# Mapping a nanobody interface on an SRPBCC domain-containing protein

The target was an SRPBCC domain-containing protein from the fungal order Auriculariales; domains of this superfamily typically enclose a hydrophobic pocket. The binder was a 114-residue nanobody, numbered sequentially along the chain. All structures and outcomes described here were computed from models of the interface; none was measured.

Target sequence: MSHVFTVQAKATIAAPAADVWPALLDFKTYSEWNPFVRSFIVTDASGGELEPGTLPSAGQKIVMRTNMPPTLTGPGSREVRCDITHFDHDAYRACWANNEFPSWFLRTERWSVLTQEELEDGTKQTVYETQEAFAGWGAYLVKWFVGTKVQQGFTAMANALKDRVEARPPVPAS

Starting nanobody sequence: QVQLQESGGGLVQAGGSLRLSCAASGSTFSPNYMGWYRQAPGKQREFVAISVLGITDYAGSVKGRFTISRDNAKNTVYLQMNSLEPEDTAVYYCNVWVPPYNYWGQGTQVTVSA

Modelled complex:
Amino acid sequence: MSHVFTVQAKATIAAPAADVWPALLDFKTYSEWNPFVRSFIVTDASGGELEPGTLPSAGQKIVMRTNMPPTLTGPGSREVRCDITHFDHDAYRACWANNEFPSWFLRTERWSVLTQEELEDGTKQTVYETQEAFAGWGAYLVKWFVGTKVQQGFTAMANALKDRVEARPPVPAS
Amino acid sequence: QVQLQESGGGLVQAGGSLRLSCAASGSTFSPNYMGWYRQAPGKQREFVAISVLGITDYAGSVKGRFTISRDNAKNTVYLQMNSLEPEDTAVYYCNVWVPPYNYWGQGTQVTVSA
Repeated sequence: MSHVFTVQAKATIAAPAADVWPALLDFKTYSEWNPFVRSFIVTDASGGELEPGTLPSAGQKIVMRTNMPPTLTGPGSREVRCDITHFDHDAYRACWANNEFPSWFLRTERWSVLTQEELEDGTKQTVYETQEAFAGWGAYLVKWFVGTKVQQGFTAMANALKDRVEARPPVPAS
Repeated sequence: QVQLQESGGGLVQAGGSLRLSCAASGSTFSPNYMGWYRQAPGKQREFVAISVLGITDYAGSVKGRFTISRDNAKNTVYLQMNSLEPEDTAVYYCNVWVPPYNYWGQGTQVTVSA
């Protein structure tokens, strides 16, 4: 319920949110650019593979692998399984929770959001924000032993998303 | 590096009992967190029991029938499973958490026949 600590990161990306969101959801390419989350697989509630092109939604599950410390090599040293609790493709908001442990011991909840801004010259940019709240008794162990490493991972991913999107040509509007 | 070896699985009739064991090696100290999870065919792995810092807890579906215990001198955790039901059929995995890493055994099959 109440959290012990949070970790957050953000990046300002010189692109409209409509260009950033597909890059964030392009899970199959994560091993190419994401030094923190090396793989990210969305499954149905039973763990079955989704059909290509299926958009993530609440009630689905995630299996991801992460590197600590972040690096572009290898498949990820940590496996993390989460439940998607919110995924709004119009508002560019997503939330998922790690419920693998009893909640009194450790529960985490991560949200990510894109907020589009219009500059004075009419160009658009996007603020990517992500935060993870850590609750339960085990959250003190996480904070004590690995809190800085988790922060490094979130920061590395935010910066890599920025670099990935800013290196791509804009998708033409039709 | 922690290595885990489960044993004690098998085939048992409904109403019967089994005791699973999991020995931890590759660490020079007893882990504070040891637990049991299970995965039935076609389902996600689910929590069964935890022993952490002298506290135990159980999934609601096994509470009162299963008991987790530890022998810290042997770095071994046990799961006593009584009044087994066909719905308990699964591969049972031992788990040790040493932040930020989860360590898992290879699993031991438990099959409960009607």

The site on the target combined three surfaces. A loop from E100 to L106 offered the aromatic residues F101, W104 and F105. A helix presented L141, V142, F145 and V146. Neighbouring strands and a second loop were more polar, with K61, R78, E79 and R81 beside S46 and G47.

The starting nanobody placed W97 of its CDR3 between the aromatic loop and the helix, while I50, V52, I55 and D57 of CDR2 lay along the loop. Its framework contributed R45, in a salt bridge with target E79, and Y37, whose side chain hydrogen-bonded to the backbone of target E100. Mutations were introduced singly or in pairs, each time into the incumbent, the best design so far.

## CDR1 and CDR3 beside the helix

For the N32V + P99L mutant, we would expect binding to be far weaker than the incumbent's, and the starting design was retained. In the incumbent, N32 in CDR1 made no steady contact with the target, and P99 in CDR3 only grazed target L141 and V146. The mutant could not be placed reliably on the target, so its contacts cannot explain the loss, nor can the loss be assigned to either mutation.

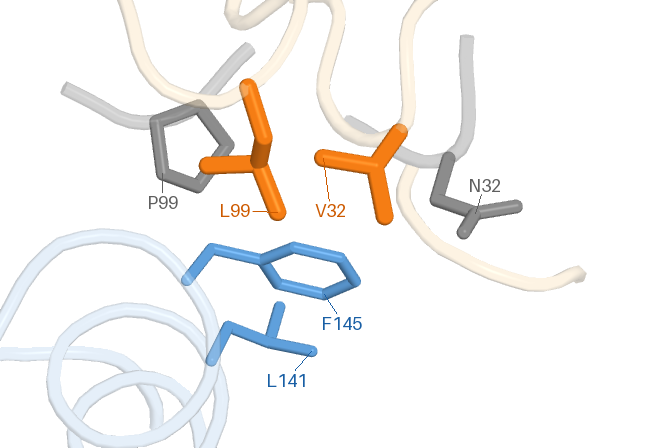
Close-up of N32V + P99L with target L141 and F145 drawn; in all close-ups the old side chain is gray, the new one orange and the target's residues blue. Each close-up shows one of several predicted models, with close polar atoms joined by dashes; the description keeps to bonds found in a majority of the models.

## CDR2 along the aromatic loop

Computed for V52I, a CDR2 mutation: much weaker binding to the target. The incumbent was unchanged. V52 had rested against target W104 and F105, and no dependable pose was obtained with isoleucine. The added bulk of one methylene group may have been too much for a closely filled space, although the model does not show this directly.

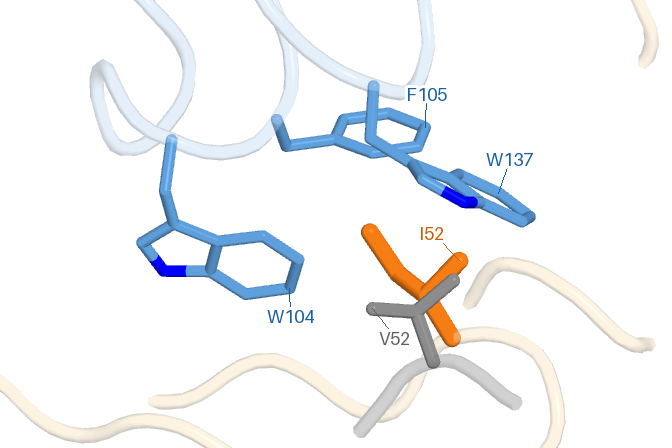
Close-up of V52I with target W104, F105 and W137 drawn.

Y33F + D57N, pairing CDR1 with CDR2, was predicted to be strongly unfavorable for binding the target, and it was set aside. Y33 had contacted target F101 and F105, whereas D57 had both hydrogen-bonded to and packed against target W104. Phenylalanine removes a hydroxyl and asparagine removes a negative charge. With no trustworthy pose for the mutant, the two effects could not be separated.

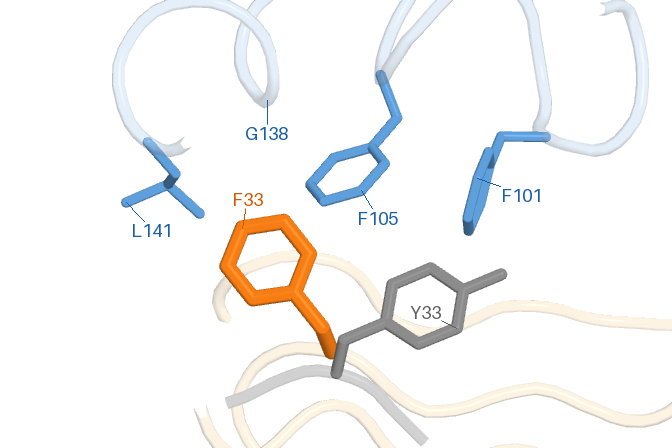
Close-up of Y33F, laid onto the earlier design's pose, with target F101, F105, G138 and L141 drawn.

Relative to the incumbent, I50R was predicted to disfavor complex formation with the target strongly, and the incumbent stood. I50, in CDR2, had packed on target P102 and F105. Arginine is longer and charged, and so probably ill suited to this largely nonpolar patch. The model no longer settled on a credible arrangement of the complex.

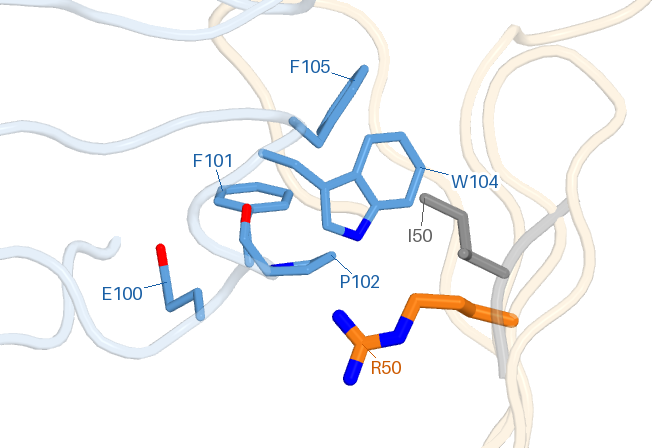
Close-up of I50R with target E100, F101, P102, W104 and F105 drawn.

## CDR1 and CDR3 between helix and strands

Following Y33A + P100I, the binder was predicted to bind the target more strongly, and this mutant became the new incumbent. In CDR1, A33 kept the contact with target F105 but gave up F101. In CDR3, I100 preserved the contacts of P100 with target M68, R78 and V146, as well as its backbone hydrogen bond to R78. Elsewhere, binder P31 now met target L141 and F145, and I50 reached F101, while L53 lost W137. The smaller residue at position 33 may have let CDR1 settle closer to the helix, but the contribution of each mutation remained unresolved.

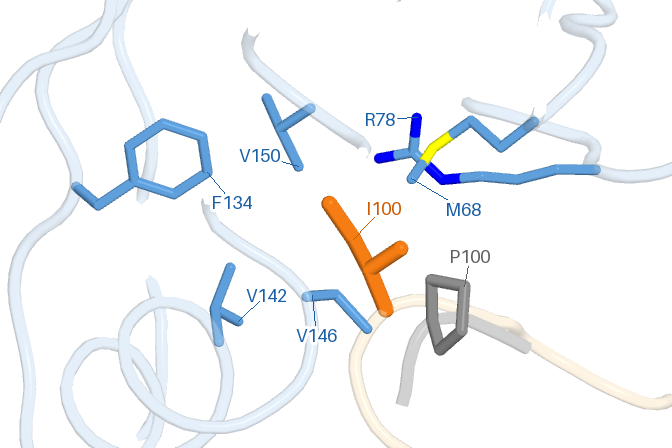
Close-up of P100I with target M68, R78, F134, V142, V146 and V150 drawn.

For the A33Y + I100V mutant, we would expect binding to be weaker than the incumbent's, which was therefore kept. Y33 regained target F101, and V100 even added V142 to the contacts made by I100. Against this, P31 lost both helix residues and R45 lost its salt bridge with target E79. The losses elsewhere plausibly outweighed the local gains, though the pair does not show which mutation caused them.

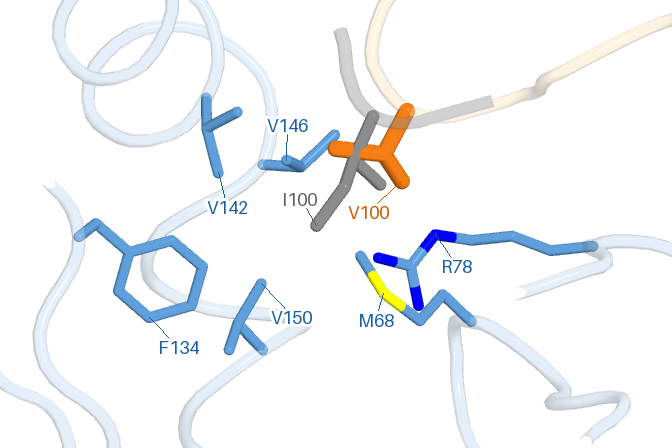
Close-up of I100V with target M68, R78, F134, V142, V146 and V150 drawn.

Computed for P31S + Y101S: essentially unaltered binding to the target. The mutant was not carried forward. P31, in CDR1, had packed on target L141 and F145, and S31 only skimmed L141. Y101, in CDR3, had packed on target R78 and hydrogen-bonded through its side chain to the backbone of M68; S101 kept little more than a glancing contact with R78. These contacts therefore seemed to contribute little overall, unless one mutation offset the other.

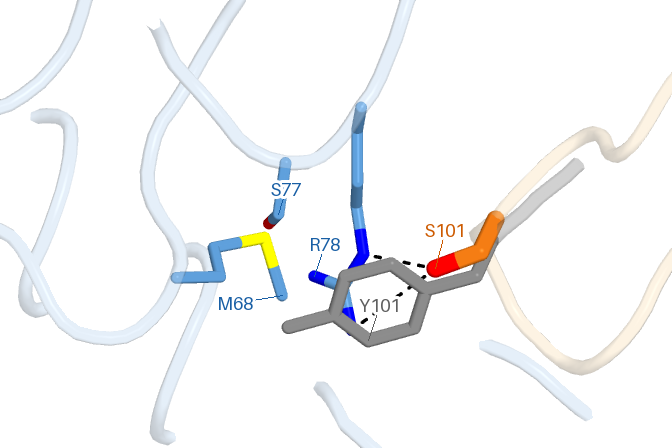
Close-up of Y101S with target M68, S77 and R78 drawn.

L53G + Y101G was predicted to be favorable for binding the target, and it replaced the incumbent. L53, in CDR2, had no steady contact to lose. G101 gave up the hydrogen bond to the backbone of target M68 and most of the contact with R78. Binder N32 gained target L141, whereas P31 lost L141 and F145, and I100 lost M68. The contact list, which shrank overall, does not account for the improvement, and the two glycines were not tested apart.

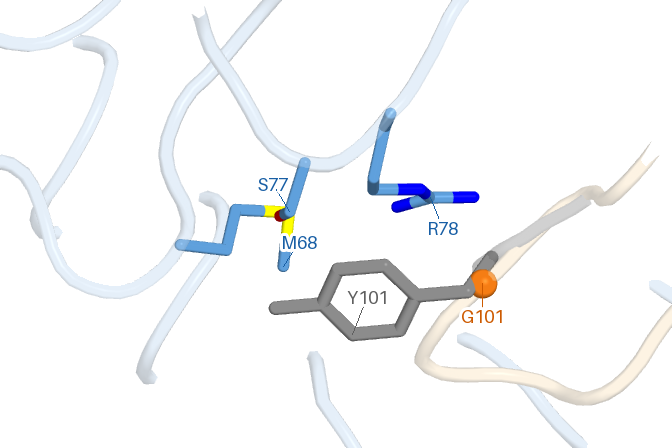
Close-up of Y101G with target M68, S77 and R78 drawn.

## CDR2 and the target tryptophans

Relative to the incumbent, I55H was predicted to leave complex formation with the target about unaffected, and the incumbent was retained. I55, in CDR2, packed on target W104 and W137, and H55 did the same. Histidine's flat aromatic ring can plausibly stack against tryptophan about as well as isoleucine's aliphatic side chain packs there.

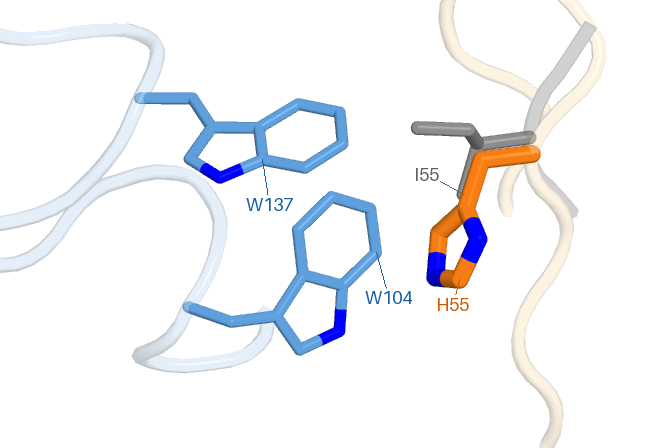
Close-up of I55H with target W104 and W137 drawn.

## The CDR3 tryptophan

Following W97I, the binder was predicted to bind the target much more weakly, and the incumbent was unchanged. W97 had touched target F101, F105 and L106 on the loop and G138, L141 and V142 on the helix. Isoleucine is nonpolar too, but smaller and without an aromatic ring, so it probably cannot fill the same space. No convincing pose survived the mutation.

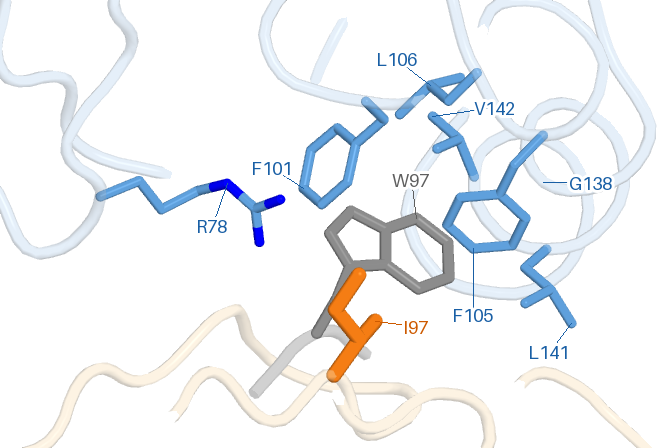
Close-up of W97I with target R78, F101, F105, L106, G138, L141 and V142 drawn.

## CDR1 between loop and helix

For the N32V mutant, now tested alone, we would expect binding to be stronger than the incumbent's, and it became the new incumbent. N32 had packed on target L141; V32 kept that contact and added F105. A nonpolar side chain probably suits these two hydrophobic neighbours better than a polar amide. The same mutation had failed beside P99L in the starting design, so that earlier result may reflect P99L, the different background or both.

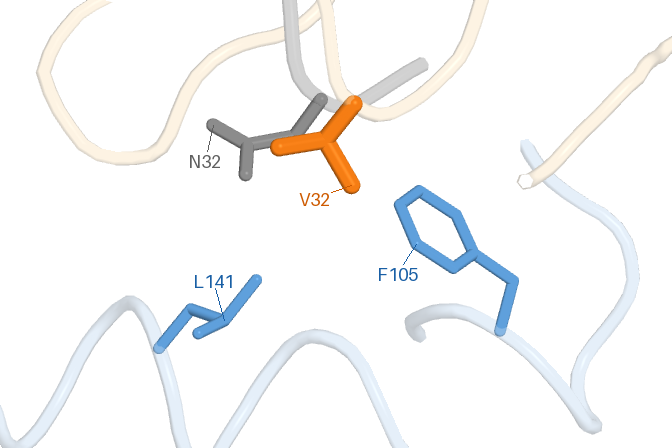
Close-up of N32V with target F105 and L141 drawn.

## The edges of CDR1, CDR2 and CDR3

Computed for F29I + G101W: weaker binding to the target. The incumbent was kept. F29, in CDR1, had packed on target F145, a contact that I29 did not maintain. In CDR3, W101 gained target S77 and R78, and its neighbour N102 gained F101, while D57 lost P102. Loss of the aromatic contact at F145 may have mattered, but the larger residue at 101 could equally be responsible.

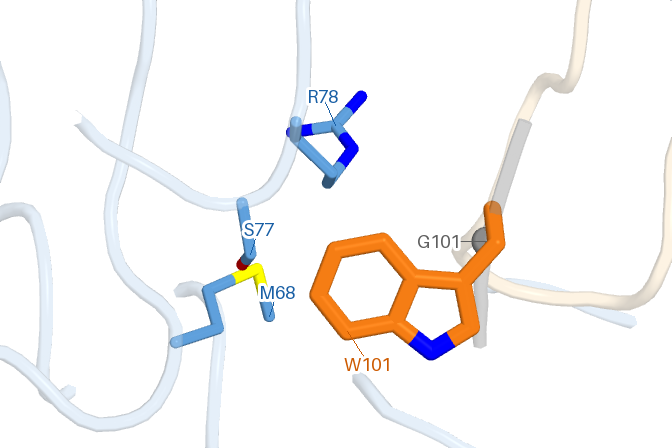
Close-up of G101W with target M68, S77 and R78 drawn.

V32M + D57Y was predicted to be unfavorable for binding the target and did not displace the incumbent. M32 exchanged target F105 and L141 for F145. Y57 still packed on P102 and W104, but the hydrogen bond from D57 to W104 was gone. At the framework, Q44 lost target S46 and G47, and R45 lost its salt bridge with E79. The loss of these polar interactions offers a plausible reason, without separating the two mutations.

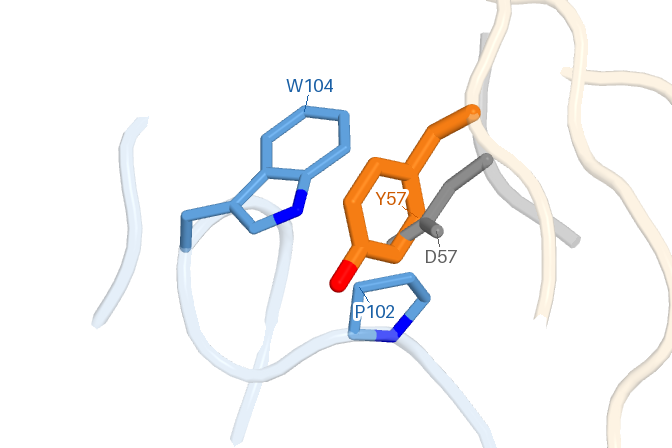
Close-up of D57Y with target P102 and W104 drawn.

Relative to the incumbent, I50V + G101F was predicted to disfavor complex formation with the target strongly, and it was rejected. V50 kept target P102 but lost F105, consistent with its shorter side chain. F101 packed on target R78, and I100 gained M68, R78 and V142. These added CDR3 contacts evidently did not compensate, but the size of the loss is not explained by the contacts alone.

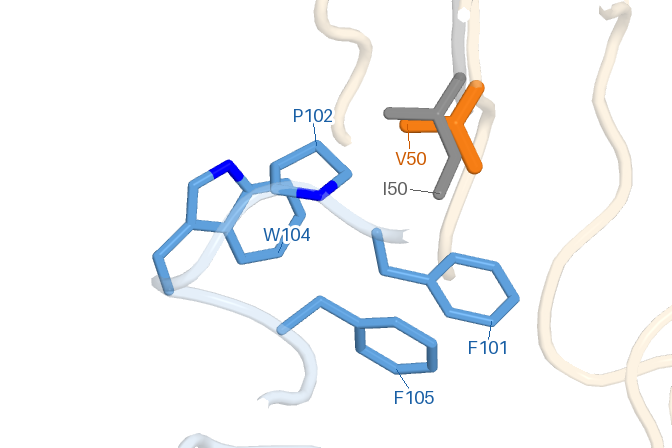
Close-up of I50V with target F101, P102, W104 and F105 drawn.

Following V52S + G101K, the binder was predicted to bind the target much more weakly, and the incumbent again stood. S52 retained target F105 but lost W104, perhaps because serine is smaller and more polar than valine. K101 only brushed target S77, while I100 gained a backbone hydrogen bond to R78 and N102 gained F101. The share of each mutation in the loss is unknown.

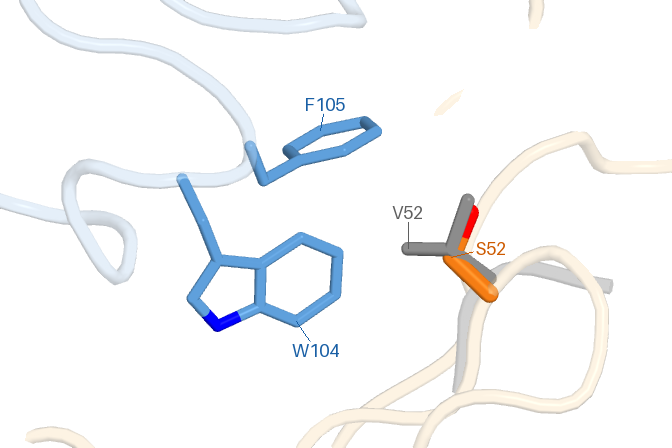
Close-up of V52S with target W104 and F105 drawn.

The overall best was thus the N32V mutant, which carried N32V, Y33A, L53G, P100I and Y101G relative to the start. Its binding was predicted to be far stronger than that of the starting design.

Best design sequence: QVQLQESGGGLVQAGGSLRLSCAASGSTFSPVAMGWYRQAPGKQREFVAISVGGITDYAGSVKGRFTISRDNAKNTVYLQMNSLEPEDTAVYYCNVWVPIGNYWGQGTQVTVSA

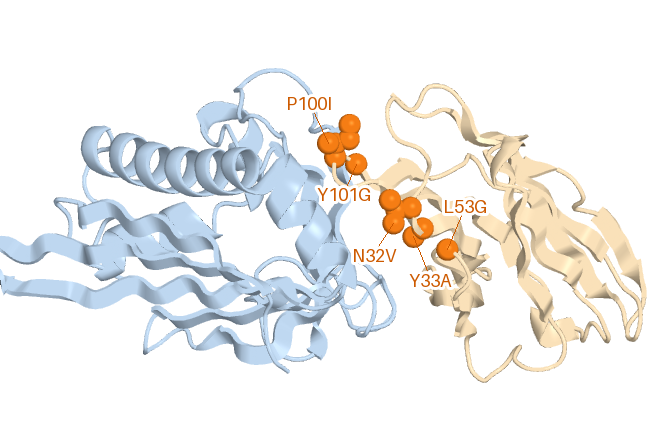
The whole final complex, with the target in pale blue, the binder in pale orange and the side chains that differ from the start shown as orange spheres.

## What this target wants from a binder

The predictions favor a nonpolar core around the target's aromatic loop and helix. At position 97 they favor tryptophan, which spans both surfaces; isoleucine alone was not enough. At 50 they favor isoleucine and argue against arginine, while valine appeared only in a failed pair. Valine is favored at 52: isoleucine alone was strongly disfavored, and serine fared badly in a pair.

In CDR1, valine at 32 was favored over asparagine when tested alone in the improved background, and methionine was seen only in a weaker pair. Alanine at 33 and isoleucine at 100 arrived together, so their benefit is best treated as shared. Phenylalanine at 29 is worth keeping for its contact with target F145, though its replacement was never isolated.

Around the rim, the predictions favor retaining D57, which hydrogen-bonds to target W104, and R45, which pairs with target E79; R45 itself was never mutated. Position 55 tolerated either isoleucine or histidine. Position 101 seemed to need no large side chain: glycine was part of an improved pair and serine of a neutral one, whereas tryptophan, phenylalanine and lysine all occurred in weaker pairs. What the predictions advise against most clearly is charge at position 50, loss of the tryptophan at 97 and added bulk at 52.